Nanobody mutations against a HigA family antidote protein

An arginine stands out on one helix of the target, a HigA family addiction module antidote protein from an unclassified Methylobacterium. A turn away lies a phenylalanine, with other hydrophobic side chains nearby.

Target sequence: MPIMSYRLQNPGHPGGYVLRNVIEPRDLTVMDAASLLDVPRQALFDFLNEKVPLTAELAFRIETVFGIEMETLMDMQTQFDIAEARKQFQPLRTELAAKARAPMPGSAQQPADIPMRTVVRRSSALA

Starting nanobody: QVQLQESGGGLVQAGGSLRLSCAASGNISDLEIVGWYRQAPGKERELVASITSTRKIDYADSVKGRFTISRDNAKNTVYLQMNSLKPEDTAVYYCAAISPSSDSTDYGSPEAYDYWGQGTQVTVSS

Structure prediction before any mutation:
């Protein structure tokens, strides 16, 4: 079962949103749009084809030239990033949950007959 | 480096139809413009139709209303549906493409196209 029952909304990559709602209705080529935005043709192509994330600078340029709110575009990128991260790091969730339930190192159970002080943990976070 | 391969050409009577296909070695979604050119003997190549990555379509006046260009990303192919064919449509048809890394700004000109197929012959008899 797909979980695509969004109200508005297609939280996909903002590049596709700009392509469908800004570029296509204006009958623009990537060359035309890149000229209007004053950005490299390849960079805009990669963004519209969802190969690279939205930058704040590009969002600003799109707002300035085409009138789509910068906040709207940046929010779409954020939602896209969250969704991708959840898929990418799903296996990590299981690993981290297991660690959160496990006893901390250095506080291992001791033999019942011999109480011992907790060993001071040494961190090797130093270089 | 993209390689383009045309297919679908052949001999057809006037008034008939053919569908040309252009398959790319990579993803056609990575090409900024894909177009069809044709060249009749003794003539220069002329643009027939083009479709961009933004789905902007252009047709030569001589084919408007008879030819339709389309893109099928799932099949990685650009098509040229040619209906109501006339003897003057007889030519070698070439698929051509422009990558987004191209410096060209005149995509109506054949010199702007970075990649070309080998061509497929279309012959329309009376």
């Amino acid at each position: 079962m797909p979980i695509m029952s969004y109200r508005l909304q297609n939280p996909g990559h903002p590049g596709g949103y700009v392509l469908r709602n800004v570029i296509e209705p204006r009958d623009l080529t990537v060359m035309d749009a890149a000229s209007l935005l004053d950005v490299p043709r390849q960079a805009l192509f990669d963004f519209l084809n969802e190969k690279v994330p939205l930058t704040a600078e590009l969002a600003f340029r799109i707002e300035t030239v085409f009138g789509i709110e910068m906040e709207t575009l940046m929010d779409m990128q954020t939602q896209f990033d969250i969704a991708e991260a959840r898929k990418q790091f799903q296996p990590l969730r299981t690993e981290l949950a297991a660690k959160a339930r496990a006893p901390m190192p250095g506080s291992a159970q001791q033999p019942a007959d011999i109480p011992m002080r907790t060993v001071v943990r040494r961190s090797s976070a130093l270089a | 480096q993209v390689q383009l391969q045309e297919s679908g050409g052949g001999l057809v009577q006037a008034g008939g139809s053919l569908r040309l296909s252009c398959a790319a070695s990579g993803n056609i979604s990575d090409l900024e413009i894909v177009g069809w050119y044709r060249q009749a003997p003794g003539k220069e190549r002329e643009l027939v139709a083009s479709i961009t990555s933004t789905r902007k379509i252009d047709y030569a006046d001589s084919v408007k209303g008879r030819f339709t260009i389309s893109r099928d990303n799932a099949k990685n192919t650009v098509y040229l549906q040619m209906n109501s064919l006339k003897p003057e449509d007889t030519a070698v048809y070439y698929c051509a493409a422009i990558s987004p890394s191209s410096d060209s700004t005149d995509y109506g000109s054949p010199e702007a196209y970075d990649y070309w197929g080998q061509g497929t012959q279309v012959t329309v008899s009376s």

All structures here are computer models, and all effects on binding are predicted from them rather than measured. Numbering runs sequentially along each chain, and mutated residues always belong to the nanobody. Each trial modifies the template, the best design so far.

Trial 1 combines S53→Y in CDR2 with I98→A and P100→G in CDR3. S53 grazes target L19, V30 and F45, I98 grazes target R41, and P100 rests against target Q42 and F45. Predicted binding is far weaker, and no reliable pose emerges. Crowding by tyrosine or a loosened CDR3 could be responsible.

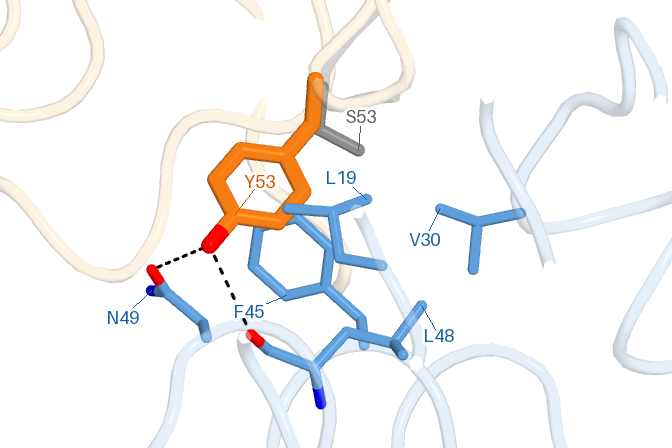
S53→Y beside target L19, V30 and F45, with the old side chain gray, the new one orange and target residues blue. Here and below, any dashes link polar atoms that lie close in one sampled model; the text follows the consensus of the predictions, so the two can differ.

Trial 2 makes T52→Y in CDR2, where threonine only brushes target T29. The variant is predicted to bind better and becomes the template. Tyrosine lies against T29, probably helped by its longer reach, and P100 gains a backbone hydrogen bond to target R41, although K56 loses its hydrogen bond to target D27.

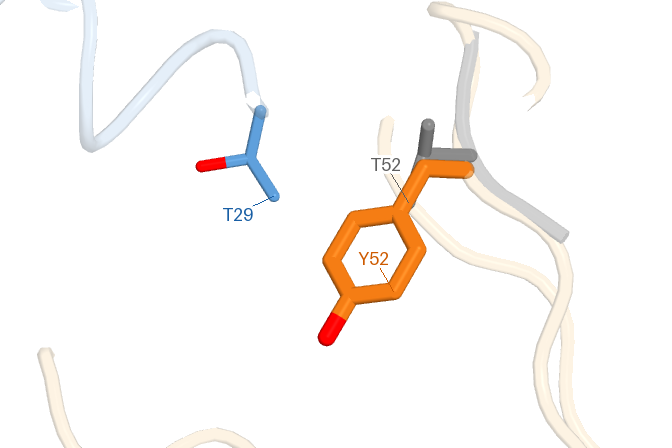
T52→Y beside target T29.

Trial 3 joins I33→V in CDR1 to S104→A and Y107→E in CDR3. I33 has no steady contact, the S104 backbone hydrogen-bonds to target R41, and Y107 touches target M31 and R41, hydrogen-bonding to the latter. Predicted affinity is higher, so all three are kept. V33 stays off the interface, A104 preserves the backbone bond, and E107 still touches M31 while forming a salt bridge with R41. Charge pairing is plausible as the cause but is not isolated.

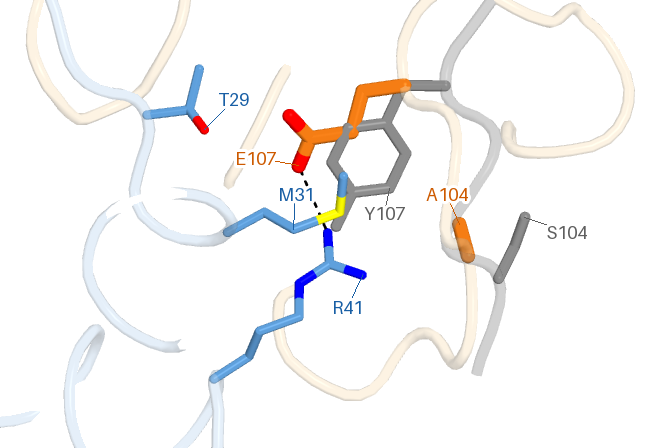
Y107→E and S104→A with target T29, M31 and R41.

Trial 4 pairs E32→D in CDR1 with Y52→A. E32 touches target V30 and F45, salt-bridges to target R41 and hydrogen-bonds to the backbone of target M31; Y52 leans on target T29. The pair comes out ahead in the prediction and enters the template. The shorter D32 retains V30, F45 and the salt bridge, while A52 hardly reaches T29. CDR3 trades the backbone bonds of S102 and A104 with R41 for one between P100 and target Q42, so the smaller side chains may let the loops settle differently.

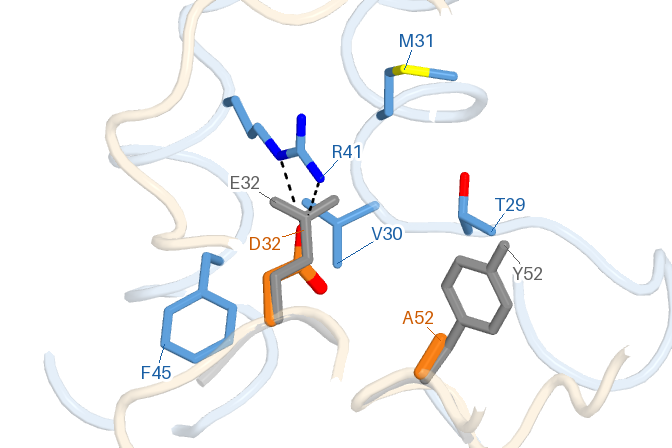
E32→D and Y52→A with target T29, V30, R41 and F45.

Trial 5 tests L31→F and S53→K. L31 skims target F45, and S53 now sits against it. Predicted binding is weaker, and the template stands. F31 remains peripheral, while K53 reaches target V30, F45 and N49, hydrogen-bonding to N49. Those gains may not repay partly burying a charge and losing the bond between P100 and target Q42.

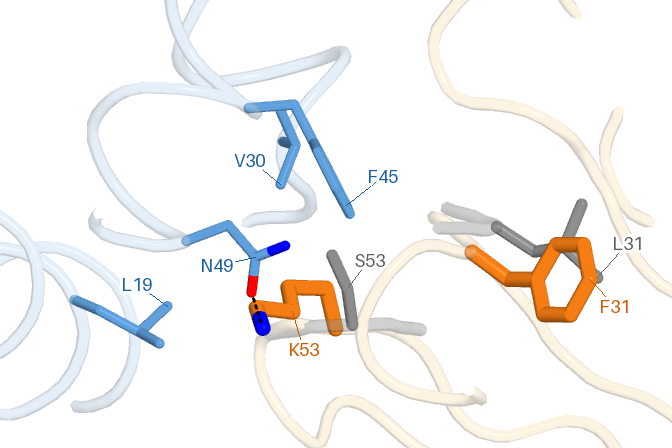
S53→K and L31→F with target V30, F45 and N49.

Trial 6 makes L31→V and D32→K. L31 lightly touches target F45, while D32 contacts target V30 and F45 and pairs with target R41. The combination is computed to be strongly unfavorable, with no dependable pose. Repulsion between lysine and R41 is a likely cause.

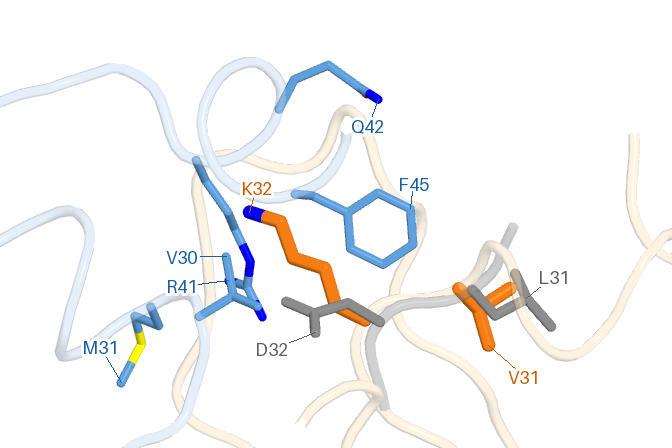
D32→K and L31→V laid onto the template's pose, near target V30, R41 and F45.

Trial 7 introduces T54→F and T105→S. T54, in CDR2, nestles among target L19, I23, T29 and V30 and hydrogen-bonds to the backbone of target L28; T105 just reaches target M31. Predicted affinity is far lower. The nanobody cannot be placed confidently, perhaps because phenylalanine is too large for threonine's niche and lacks its hydroxyl.

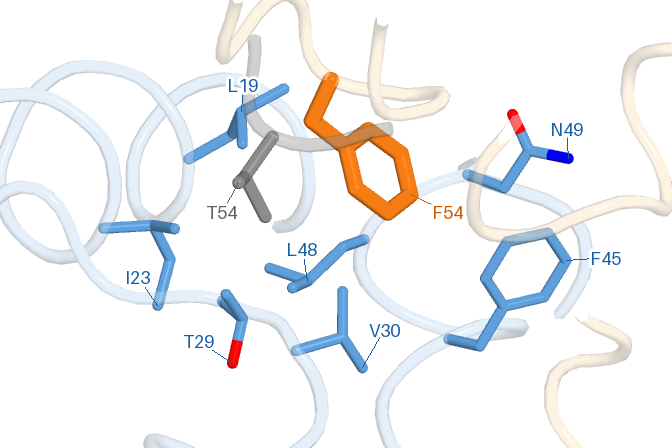
T54→F with target L19, I23, T29 and V30.

Trial 8 couples S53→F with P100→D. Both old residues touch target F45, and P100 also contacts and hydrogen-bonds to target Q42. This variant comes out behind in the prediction. F53 meets target L19, F45, L48 and N49, but D100 gives up Q42 and lies near target D46, where like charges probably repel.

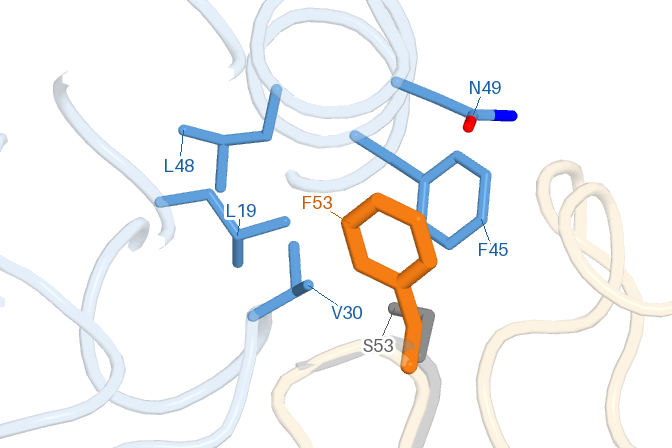
S53→F with target L19, F45, L48 and N49.

Trial 9 combines T54→F with R55→I. T54 occupies its niche beside target L28, and R55 salt-bridges to target E24. The design is predicted to bind far worse. F54 lies against target L19, F45, L48 and N49 without the L28 bond, and I55 touches E24 without pairing charges. S53 also shifts from F45 to target T29, suggesting that CDR2 is displaced.

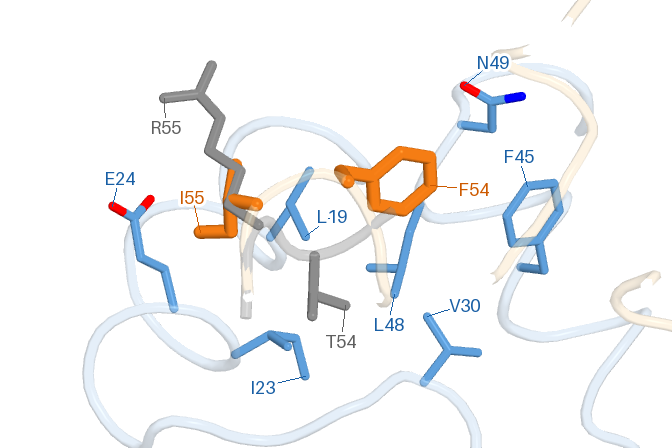
T54→F and R55→I with target L19, E24, F45 and L48.

Trial 10 brings S29→Y, S53→T and S101→N. S29 grazes target F45 and K51, S53 rests on F45, and the S101 backbone hydrogen-bonds to target Q42. Together they are computed to be unfavorable. Y29 remains marginal, and T53 adds a hydrogen bond to target N49, but N101 loses the Q42 bond, which may matter more.

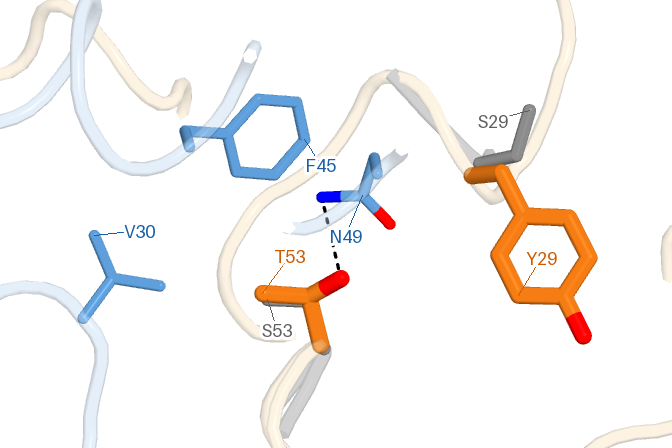
S53→T and S29→Y with target V30, F45 and N49.

Trial 11 tests E107→Y and S109→D. E107 touches target T29 and M31, hydrogen-bonds to T29 and salt-bridges to target R41; S109 has no steady partner. Predicted binding is about the same, so the template stays. Y107 covers T29 and M31, and D109 remains free. Both salt bridges to R41 disappear, but the returning backbone bonds from S102 and A104 may compensate.

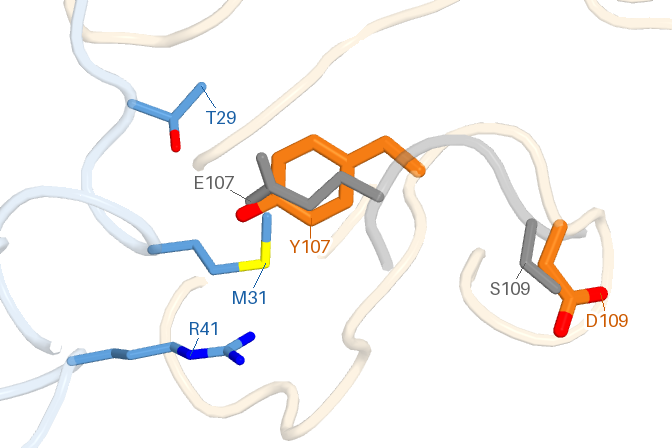
E107→Y and S109→D with target T29, M31 and R41.

Trial 12 makes V33→L, at a position in glancing contact with target R41. Predicted affinity hardly moves, and valine is retained. Leucine finds no steady contact, consistent with a position at the margin of the interface.

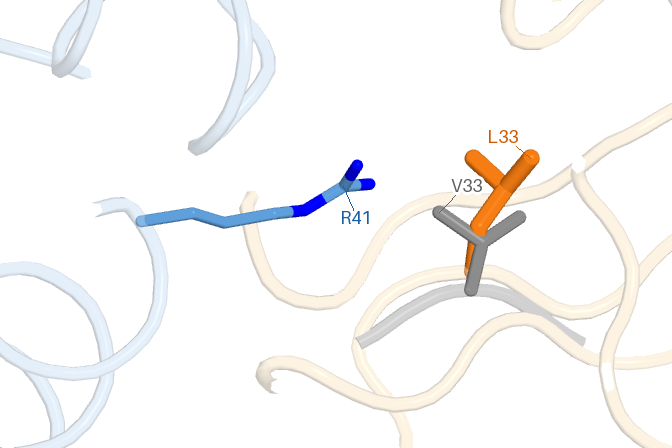
V33→L near target R41.

Trial 13 combines D30→F, S101→K and D106→K. D30 salt-bridges to target K51, the S101 backbone bonds to target Q42, and D106 brushes target M31. The variant is predicted to bind worse. F30 and K101 merely lie against K51 and Q42, and K106 has no steady contact. Simple packing seems a poor substitute for the polar interactions.

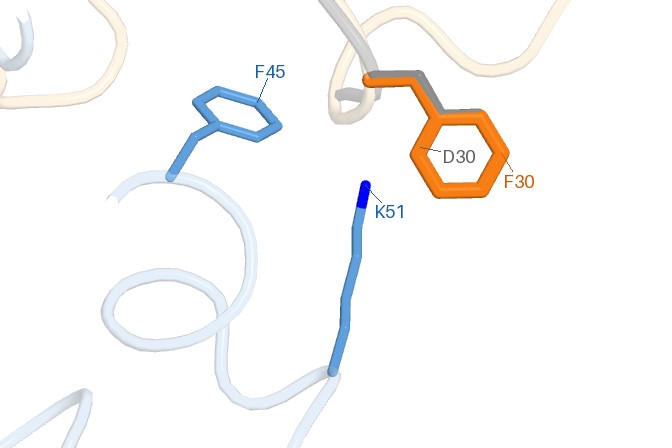
D30→F with target F45 and K51.

Trial 14 pairs I57→K in CDR2 with S99→P in CDR3. I57 has no regular target contact, and S99 only skims target R41. Predicted binding is stronger, and both mutations join the template. The new residues are no more engaged, though K56 gains contact with target L28. The contacts do not clearly explain the result; proline may stiffen CDR3.

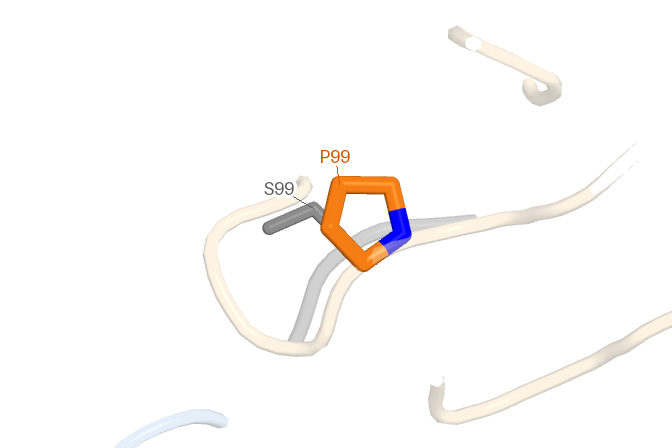
S99→P, with no target residue close enough to draw.

Trial 15 makes D32→W alone, replacing the aspartate that touches target V30 and F45 and pairs with target R41. It comes out far behind in the prediction. Tryptophan spreads over target M31, R41, Q42 and F45, but the salt bridge is gone, and P100 and S101 lose contacts with that helix. The ring apparently pushes CDR3 aside.

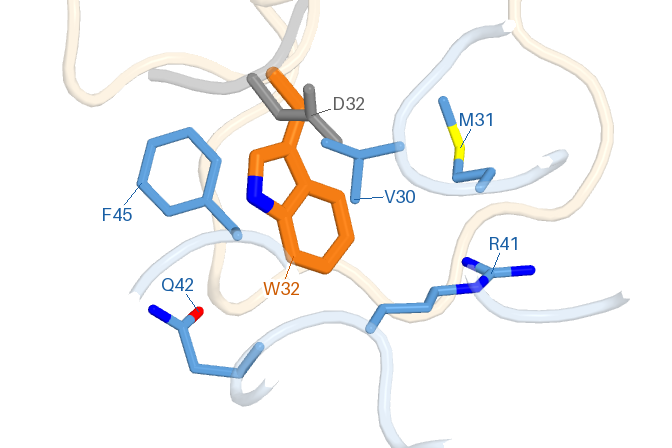
D32→W with target M31, R41, Q42 and F45.

Trial 16 tries D32→R and R55→Y. D32 pairs with target R41, and R55 lies against target E24. Predicted binding is much weaker, without a trustworthy pose. As with lysine, a positive charge facing R41 is the likely problem, although Y55 may contribute.

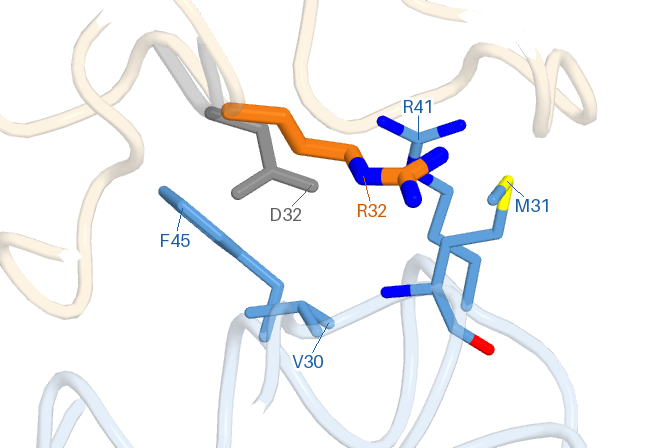
D32→R laid onto the template's pose, near target V30, R41 and F45.

Trial 17 makes P100→V and S101→G. P100 rests on target Q42 and F45, and the S101 backbone bonds to Q42. The pair is computed to be highly unfavorable, and no convincing pose is found. Removing proline while adding glycine probably loosens the loop.

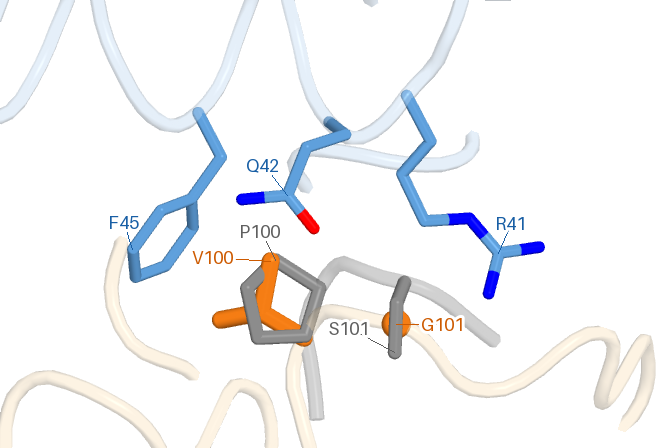
P100→V and S101→G with target R41, Q42 and F45.

The best design is the template from trial 14, predicted to bind far better than the start. Its net mutations are E32→D, I33→V, T52→A, I57→K, S99→P, S104→A and Y107→E.

Final sequence: QVQLQESGGGLVQAGGSLRLSCAASGNISDLDVVGWYRQAPGKERELVASIASTRKKDYADSVKGRFTISRDNAKNTVYLQMNSLKPEDTAVYYCAAIPPSSDATDEGSPEAYDYWGQGTQVTVSS

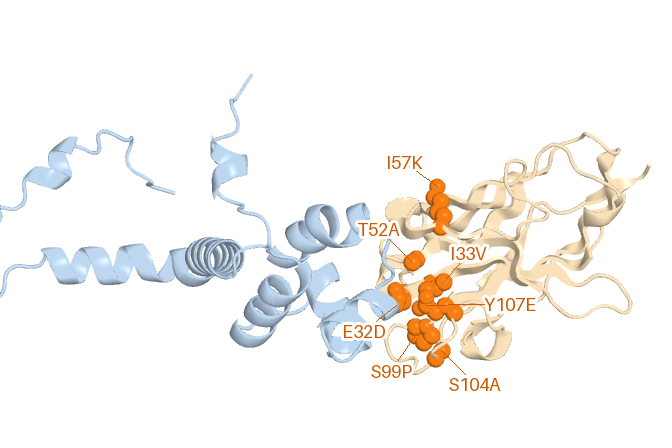
The final complex, with the target pale blue, the nanobody pale orange and side chains that differ from the start as orange spheres.

The predictions favor acidic side chains facing this target's positive charges: D32 at target R41 and D30 at target K51. E107 also pairs with R41, though tyrosine there does about as well when accompanied by D109. At the hydrophobic patch they favor small residues, with S53 against target F45 and T54 tucked beside target L19, I23 and V30 while bonding to the backbone of target L28. In CDR3 they favor a rigid P100 on target Q42 and F45, with the S101 backbone bonded to Q42.

They disfavor a positive charge or a bulky ring at position 32, larger residues at 53 and 54, and replacements at 100 and 101, although most of that evidence comes from combined mutations. In these models, extra contact does not pay when it disturbs the existing fit.